# Nanobody mutations at the surface of an NfeD-like C-terminal domain

The target was an NfeD-like C-terminal domain-containing protein from an Acidobacteriota bacterium, and the sequence used may represent only one domain of it. Its site lay mainly on β-strands, with a few loop residues, and presented both nonpolar and charged side chains.

Target sequence: MTTTKEIVPLHGTLRGEGRQRTCSVQATRSSMYEDESTVPVATAYSRCDIVDGDDFPEGDYELEFDGKKVLLTKKGGRYLIRE

The binder was a 126-residue nanobody (VHH) with the starting sequence: QVQLVESGGGLVQPGGSLRLSCAASGSISFLSQTGWYRQAPGKQRELVAHIDFLGSTNYADSVKGRFTISRDNAKNTVYLQMNSLKPEDTAVYYCNEVRFVNFDDDSDDFTPYNSWGQGTQVTVSS

Predicted complex (target, then binder):
Amino acid sequence: MTTTKEIVPLHGTLRGEGRQRTCSVQATRSSMYEDESTVPVATAYSRCDIVDGDDFPEGDYELEFDGKKVLLTKKGGRYLIRE
Amino acid sequence: QVQLVESGGGLVQPGGSLRLSCAASGSISFLSQTGWYRQAPGKQRELVAHIDFLGSTNYADSVKGRFTISRDNAKNTVYLQMNSLKPEDTAVYYCNEVRFVNFDDDSDDFTPYNSWGQGTQVTVSS
């Protein structure tokens, strides 16, 4: 198994703690390959960094873009993906 | 837990089309990939197609150009449009979700967890 990572830039609406703003986001795409294959067996997003979200308070957030939603928790100054 | 329910299978003539649906009962995670596998009698389960959360797709060579995977996020549903069907496509088709968890933010190593639907039969026969 080999894993590669790639940054995918996007913009989304961050909502939470009584606030809402369109933010710049850097999503990390991880791709897993078996053996010598050039077609990944799996691709997923392992990180979601909110570039311009430093001034939001700690707490729970929803990031929305293109009809998709990602649940986040801001803790220790960082946005962590919440399941 | 995400529960996956497939529908849309059936009997179709060669050259025909079917559209499979995979409805998820829970929220689909940013850390997940949804796909379709198939298993014919006496064969191992094989990948057909998968789509990640942002819409990046991959297909098995045997279905490229004939099958299209897509997602409707509002309905938490993934579709497989199957065109130009052949007898060799006869199989039970399984919806699958692979969820990935980071157990270390800096790790290149993350663990896949699979969830499977119960399958829907597709039969291509005259």

Residues were numbered sequentially along each chain, not by an antibody scheme. All structures and outcomes were predicted in silico, and none was measured. Each step mutated the parent sequence, meaning the best binder design up to that point, and was compared with it.

## Contacts of CDR1 and CDR2

The first step, H50Y+D52S+R99Y, reduced predicted binding. In the parent, binder His50 had hydrogen-bonded to the backbone of target Pro40, and binder Asp52 to target Tyr45, while Arg99 in CDR3 only grazed target Glu83. The variant could not be placed reliably on the target. Disturbing the polar CDR2 contacts was a plausible cause, although the mutations were not tested separately.

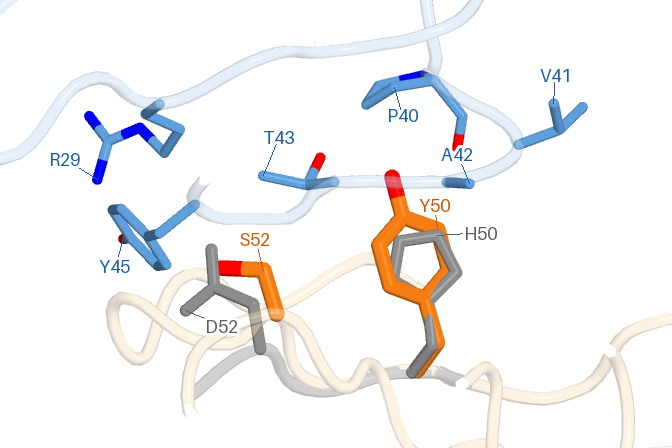
H50Y+D52S overlaid on the parent complex near target Pro40, Thr43 and Tyr45, with old side chains gray, new ones orange and target residues blue. Dashes in these pictures mark polar contacts in a single prediction; the text counts only contacts that most of the models share.

With Q33M+N58S, predicted binding was essentially unchanged. In CDR1, methionine gave up the glutamine's hydrogen bond to the target Thr43 backbone but lay against target Ala42 and Thr43. In CDR2, the shorter serine largely withdrew from target Pro40. Added nonpolar contact may have offset these losses, and the parent was retained.

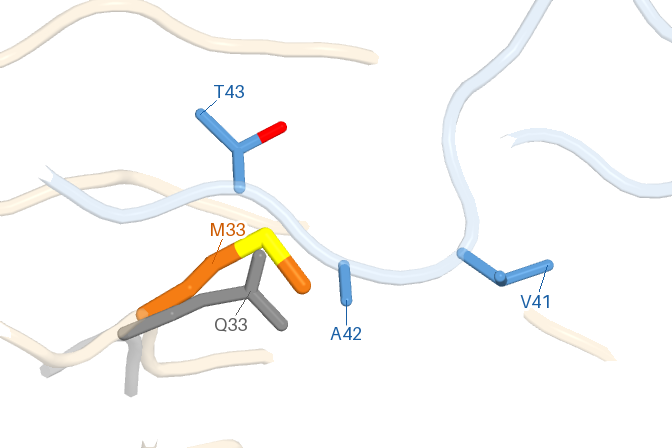
Q33M beside target Val41, Ala42 and Thr43.

L31I+F53Y underperformed in silico. Binder Leu31 had rested on target Ile81, and binder Phe53 on target Lys68 and Val70, but the variant had no dependable binding geometry. Either branching nearer the CDR1 backbone or a hydroxyl on the CDR2 ring could have disturbed the fit.

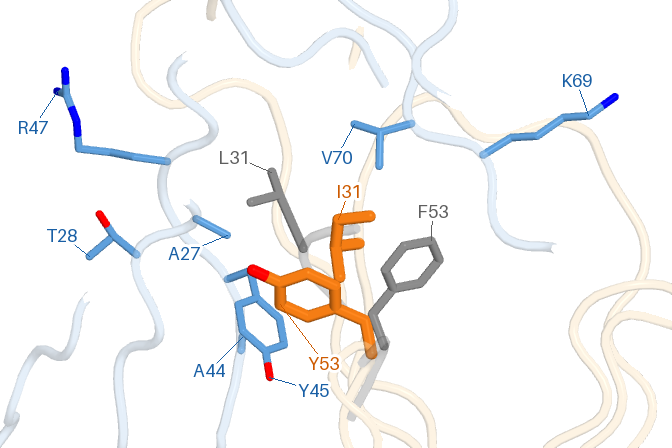
L31I+F53Y overlaid on the parent complex near target Ala44, Tyr45, Lys69 and Val70.

The single mutation L54N brought a predicted loss. This CDR2 leucine had sat among target Leu10, Tyr45 and Phe65, and with asparagine no convincing complex emerged. The two side chains are similar in size, which suggested that a polar amide was a poor match for this hydrophobic patch.

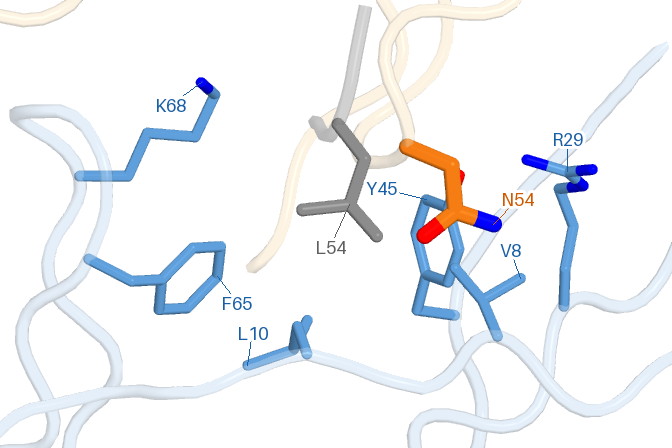
L54N overlaid on the parent complex near target Leu10, Tyr45 and Phe65.

## CDR1 and the region around target Ile81

L31R improved predicted binding and became the parent sequence. Like leucine, the arginine leaned on target Ile81, as the hydrocarbon stem of its side chain allows. Elsewhere, binder Asp52 gained a salt bridge to target Arg29 and binder His50 met target Ala42, while binder Ser107 lost a backbone hydrogen bond to target Lys5. The benefit may therefore have come from a small resettling of the interface.

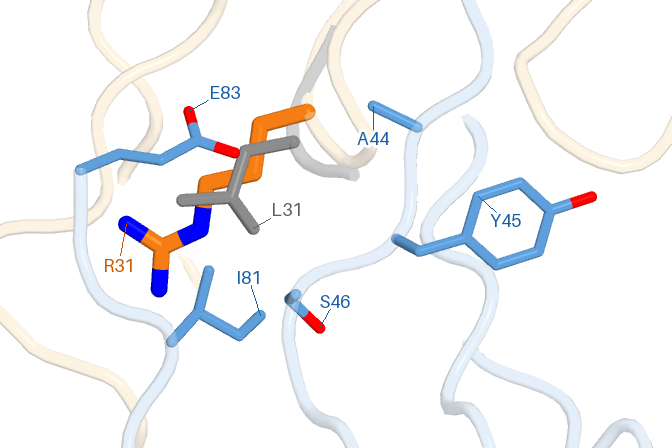
L31R near target Tyr45, Ile81 and Glu83.

A large predicted loss followed R31G+L54I+N102T. Glycine removed the CDR1 side chain that had covered target Ile81, and the backbone hydrogen bond between binder Phe30 and target Tyr45 disappeared. Binder Arg71 also came close to the like-charged target Lys68. Binder Ile54 still occupied its hydrophobic patch, and CDR3 position 102 made no lasting contact in either form. A loosened CDR1 seemed the likeliest explanation, though no mutation was isolated.

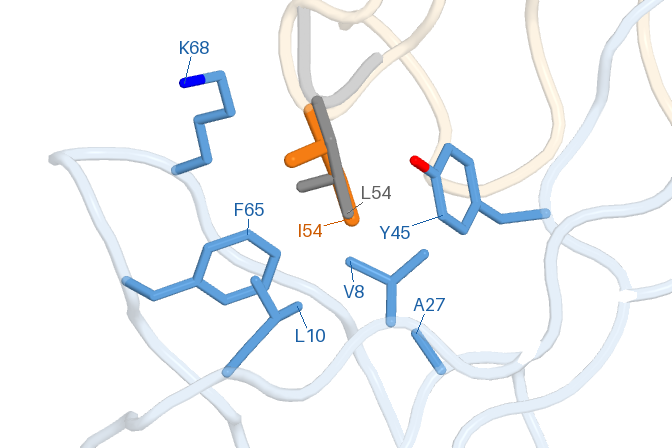
L54I among target Leu10, Tyr45 and Phe65.

Predicted binding fell with S32I. The CDR1 serine had only brushed target Thr43 and Ala44, and isoleucine found no stable partner. Meanwhile, binder Arg31 left target Ile81, and binder Ser29 lost a hydrogen bond to target Glu83. The bulkier, branched residue probably altered the loop and displaced its neighbours.

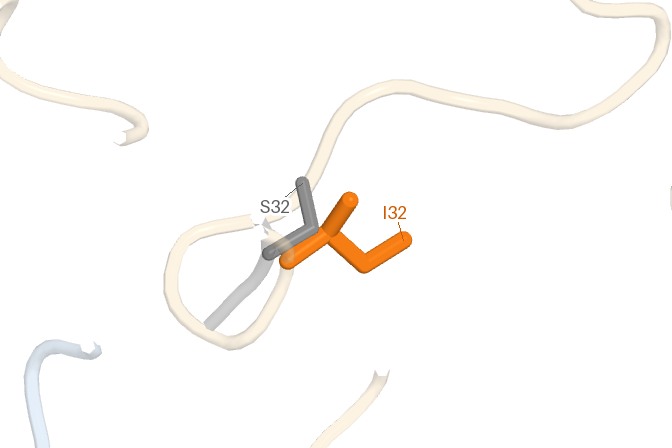
S32I, with no target residue near enough to be drawn.

## CDR2, CDR3 and their neighbouring contacts

S56Y+F100W outperformed the parent in silico and was carried forward. In CDR2, tyrosine lay against target Arg29 and Thr43, where serine had hardly reached the surface; an aromatic ring is well suited to lying along an arginine. In CDR3, tryptophan kept the phenylalanine's contacts with target Met32, Ala42 and Ala44. The gain came despite loss of the salt bridge from binder Asp52 to target Arg29. The new contacts pointed to the tyrosine, but its share was not established.

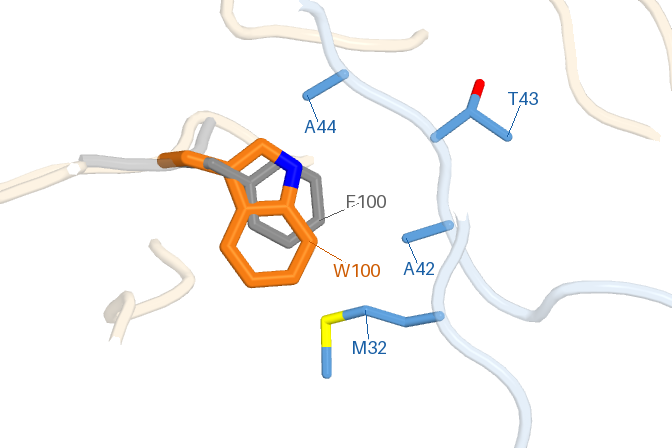
F100W beside target Met32, Ala42 and Ala44.

H50M+D105Q+D106W sharply reduced predicted binding. Methionine touched target Pro40 but could not reproduce the histidine's hydrogen bond to its backbone. Both CDR3 aspartates had formed salt bridges with target Arg47 and Arg78, and their neutral replacements settled around target Arg78, Leu80 and Ile81. Binder Asp52 also lost a hydrogen bond to target Thr43. The new contacts apparently did not make up for the charge pairing and hydrogen bonds removed.

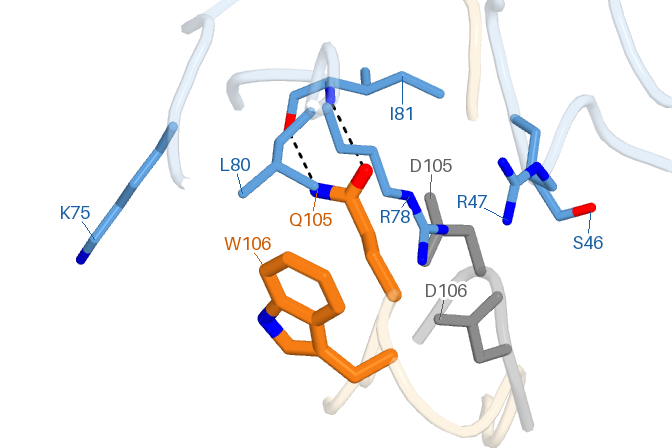
D105Q+D106W near target Arg47, Arg78, Leu80 and Ile81.

The CDR3 combination V98T+P112L+Y113P gave a predicted gain and became the next parent. Only Thr98 acquired a direct contact, with target Ala42. Binder Trp100 moved from target Met32, Ala42 and Ala44 towards Ser30, and binder Asp52 recovered its salt bridge to target Arg29. Because proline restricts the backbone, moving it by one position may have reshaped the loop, but the credit could not be divided.

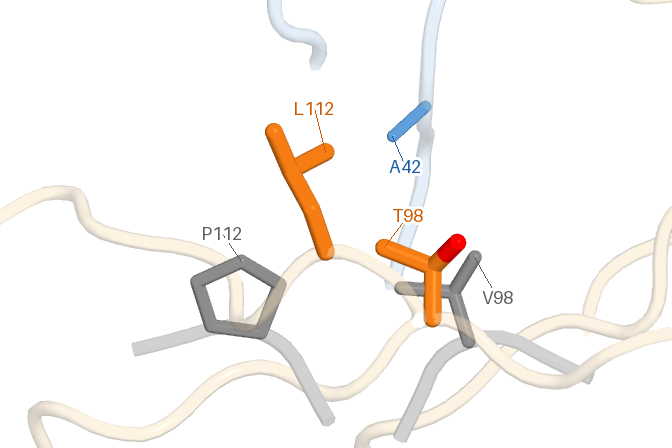
V98T+P112L, shown with target Ala42.

R31Y+L54P underperformed by a wide margin in silico. Binder Arg31 had both covered target Ile81 and hydrogen-bonded to its backbone, whereas tyrosine merely skimmed it. Proline in CDR2 kept target Leu10 and Tyr45 but lost Phe65. The whole nanobody shifted, and binder Phe30 was drawn away from target Tyr45 and Cys48, losing its backbone hydrogen bond. Either mutation could have started this movement.

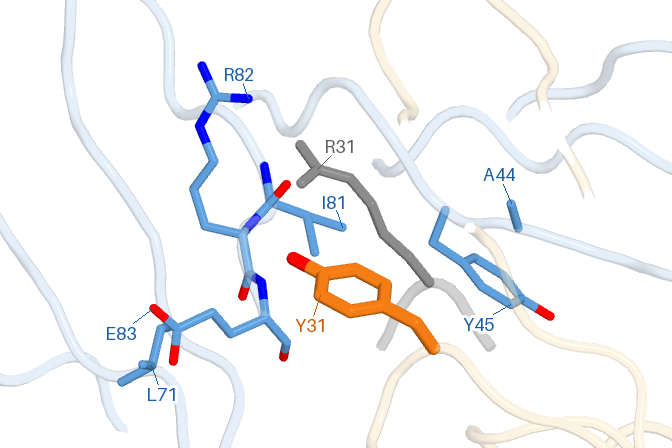
R31Y near target Leu71, Ile81 and Arg82.

Predicted binding improved with W100L, which was adopted. Tryptophan had by then been touching target Ser30 and Ser46, and the smaller leucine kept these while also reaching target Ala44 and Tyr45. Binder Asp108 left target Thr3 and gained a hydrogen bond to target Ser30. In the CDR3 of this parent, a compact aliphatic side chain seemed to fit the strand surface more closely than an indole.

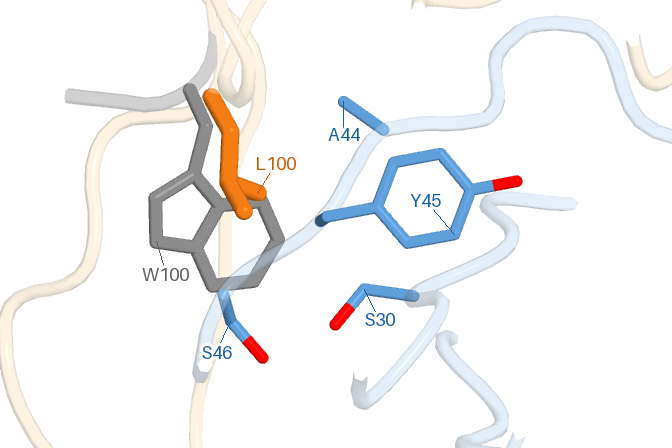
W100L against target Ser30, Ala44, Tyr45 and Ser46.

Y59V made no appreciable difference to predicted binding and was not kept. Both tyrosine and valine at this CDR2 position had only glancing contact with target Val39, consistent with a peripheral role. Binder Leu100 lost touch with target Tyr45 at no evident cost.

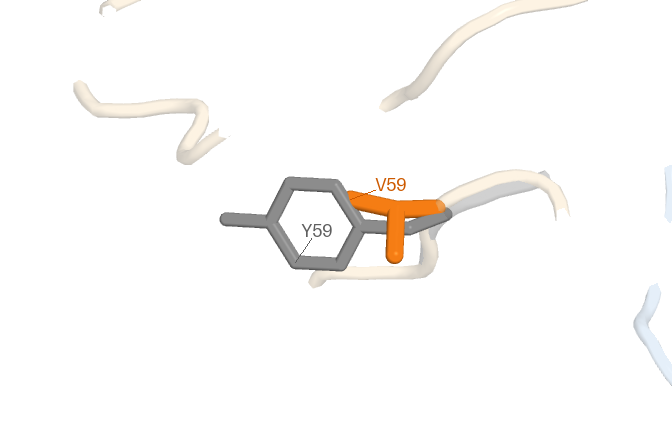
Y59V, with no target residue within drawing range.

## The surfaces around target Tyr45 and Met32

L54W produced a predicted loss. Tryptophan retained the leucine's contacts with target Leu10, Tyr45 and Phe65, extended to target Ala27, Lys68 and Val70, and hydrogen-bonded to the Phe65 backbone. These richer contacts did not explain the outcome. The large ring may have been accommodated only with some strain.

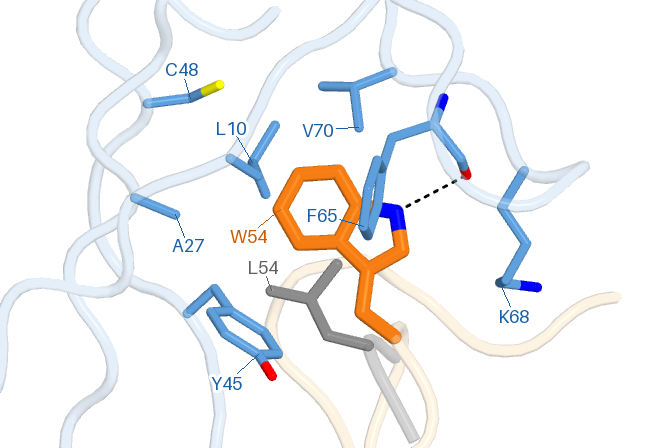
L54W among target Leu10, Ala27, Tyr45, Phe65, Lys68 and Val70.

With F30G, predicted binding was greatly reduced. The CDR1 phenylalanine had nestled among target Tyr45, Arg47, Cys48, Val70 and Ile81, while its backbone hydrogen-bonded to that of Tyr45. Glycine kept only a faint contact with Ile81, and binder His50, Tyr56 and Leu100 each lost a contact too. The ring thus appeared to anchor the interface well beyond its own loop.

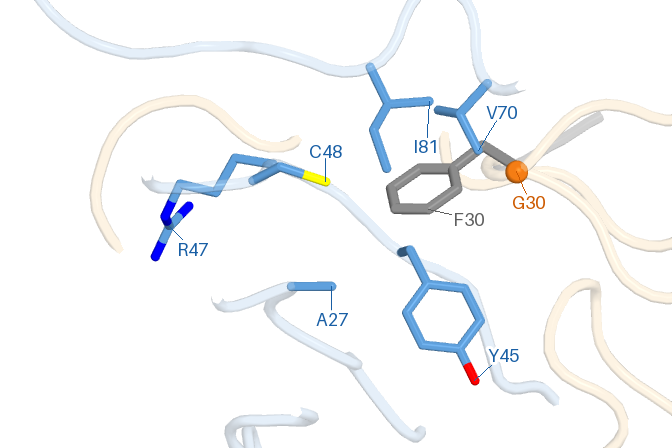
F30G facing target Tyr45, Arg47, Cys48, Val70 and Ile81.

L54Y+D106N fell far short of the parent in silico. Tyrosine kept the leucine's partners and added target Val8, while binder Leu100 lost target Ser30. In CDR3, Asp106 had by now only grazed target Lys5, and asparagine made no persistent contact. The contacts did not account for so large a loss, although a bulky, hydroxyl-bearing ring in the hydrophobic patch or the missing negative charge could have contributed.

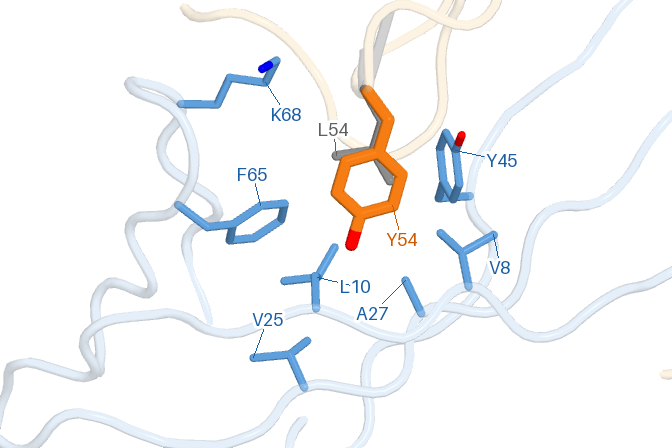
L54Y among target Val8, Leu10, Tyr45 and Phe65.

F30W+Y56W also underperformed in silico. Binder Trp30 preserved the backbone hydrogen bond to target Tyr45 and reached target Ala27 and Phe65, though it left Arg47. Binder Trp56 added target Pro40 to the tyrosine's contacts. However, binder His50 lost target Ala42, and binder Leu100 lost target Ser30 and Tyr45, suggesting that one or both larger rings held other parts of the binder away.

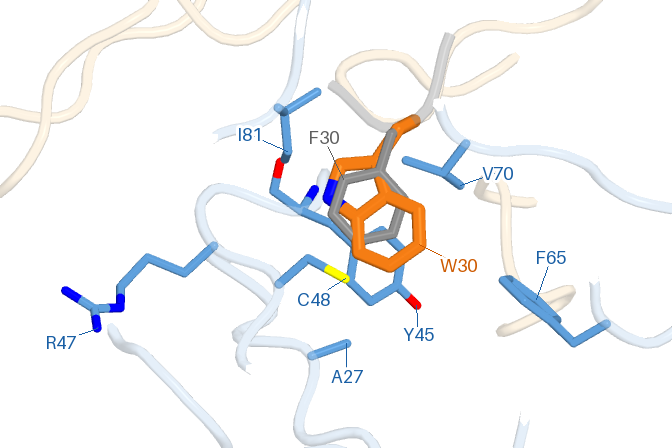
F30W among target Ala27, Tyr45, Cys48, Phe65, Val70 and Ile81.

F30Y+R31M led to a severe predicted loss, and the variant could not be positioned with any certainty. It altered both the CDR1 ring seated by target Tyr45 and the arginine resting on target Ile81. A hydroxyl is costly to bury without a partner, which may have mattered, but removal of the arginine could not be excluded as the cause.

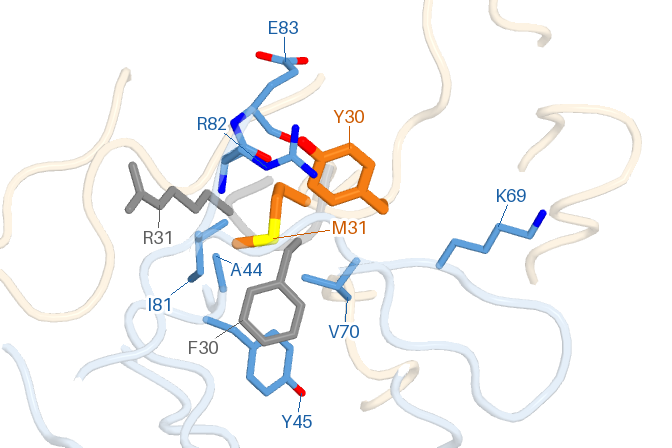
F30Y+R31M overlaid on the parent complex near target Tyr45, Val70, Ile81 and Glu83.

L112I left predicted binding about level, and the parent was retained. The CDR3 leucine had just reached target Met32, and isoleucine had no steady partner. Binder His50 gained contact with target Val41, while binder Asp105 lost a backbone hydrogen bond to target Lys5, an apparently neutral exchange.

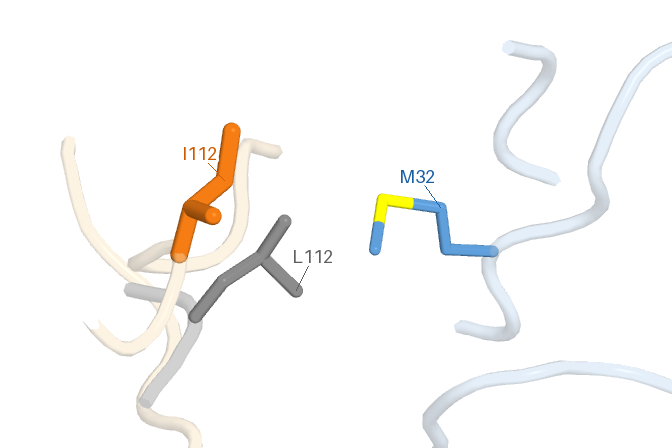
L112I near target Met32.

## What the target wants from a binder

The best design was the parent established by W100L. It differed from the start by L31R+S56Y+V98T+F100L+P112L+Y113P, had a confidently modelled interface, and far outperformed the starting nanobody in silico.

Final sequence: QVQLVESGGGLVQPGGSLRLSCAASGSISFRSQTGWYRQAPGKQRELVAHIDFLGYTNYADSVKGRFTISRDNAKNTVYLQMNSLKPEDTAVYYCNETRLVNFDDDSDDFTLPNSWGQGTQVTVSS

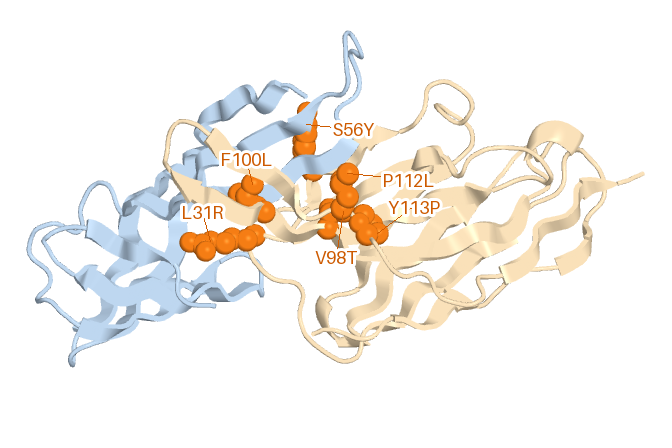
The final complex, with the target pale blue, the binder pale orange and side chains that differ from the start as orange spheres.

The predictions favored closely fitted hydrophobic side chains around target Tyr45. Binder position 30 did best with phenylalanine, its ring against target Cys48, Val70 and Ile81 and its backbone paired with Tyr45. Binder position 54 did best with leucine against target Leu10 and Phe65, with binder Phe53 alongside on target Lys68 and Val70. At binder position 100, leucine was preferred to tryptophan beside target Ser30 and Ala44, and at position 31, arginine was preferred to leucine over target Ile81.

Around this core, the favored design placed binder Tyr56 against target Arg29 and binder Phe110 against target Met32, and kept the hydrogen bond from binder His50 to the target Pro40 backbone. Binder Asp52, Asp105 and Asp108 answered the positive charges of target Arg29, Arg47 and Lys5, respectively. Support for these residues was less direct, as they were mutated only in combination or not at all.

The predictions argued against removing the ring at binder position 30, placing a polar amide or a bulky aromatic at 54, or replacing the small Ser32 with isoleucine. Peripheral binder positions 59 and 112 tolerated the substitutions tried. Overall, they favored side chains that fitted their patch and left neighbouring contacts in place over those that simply touched more of the target.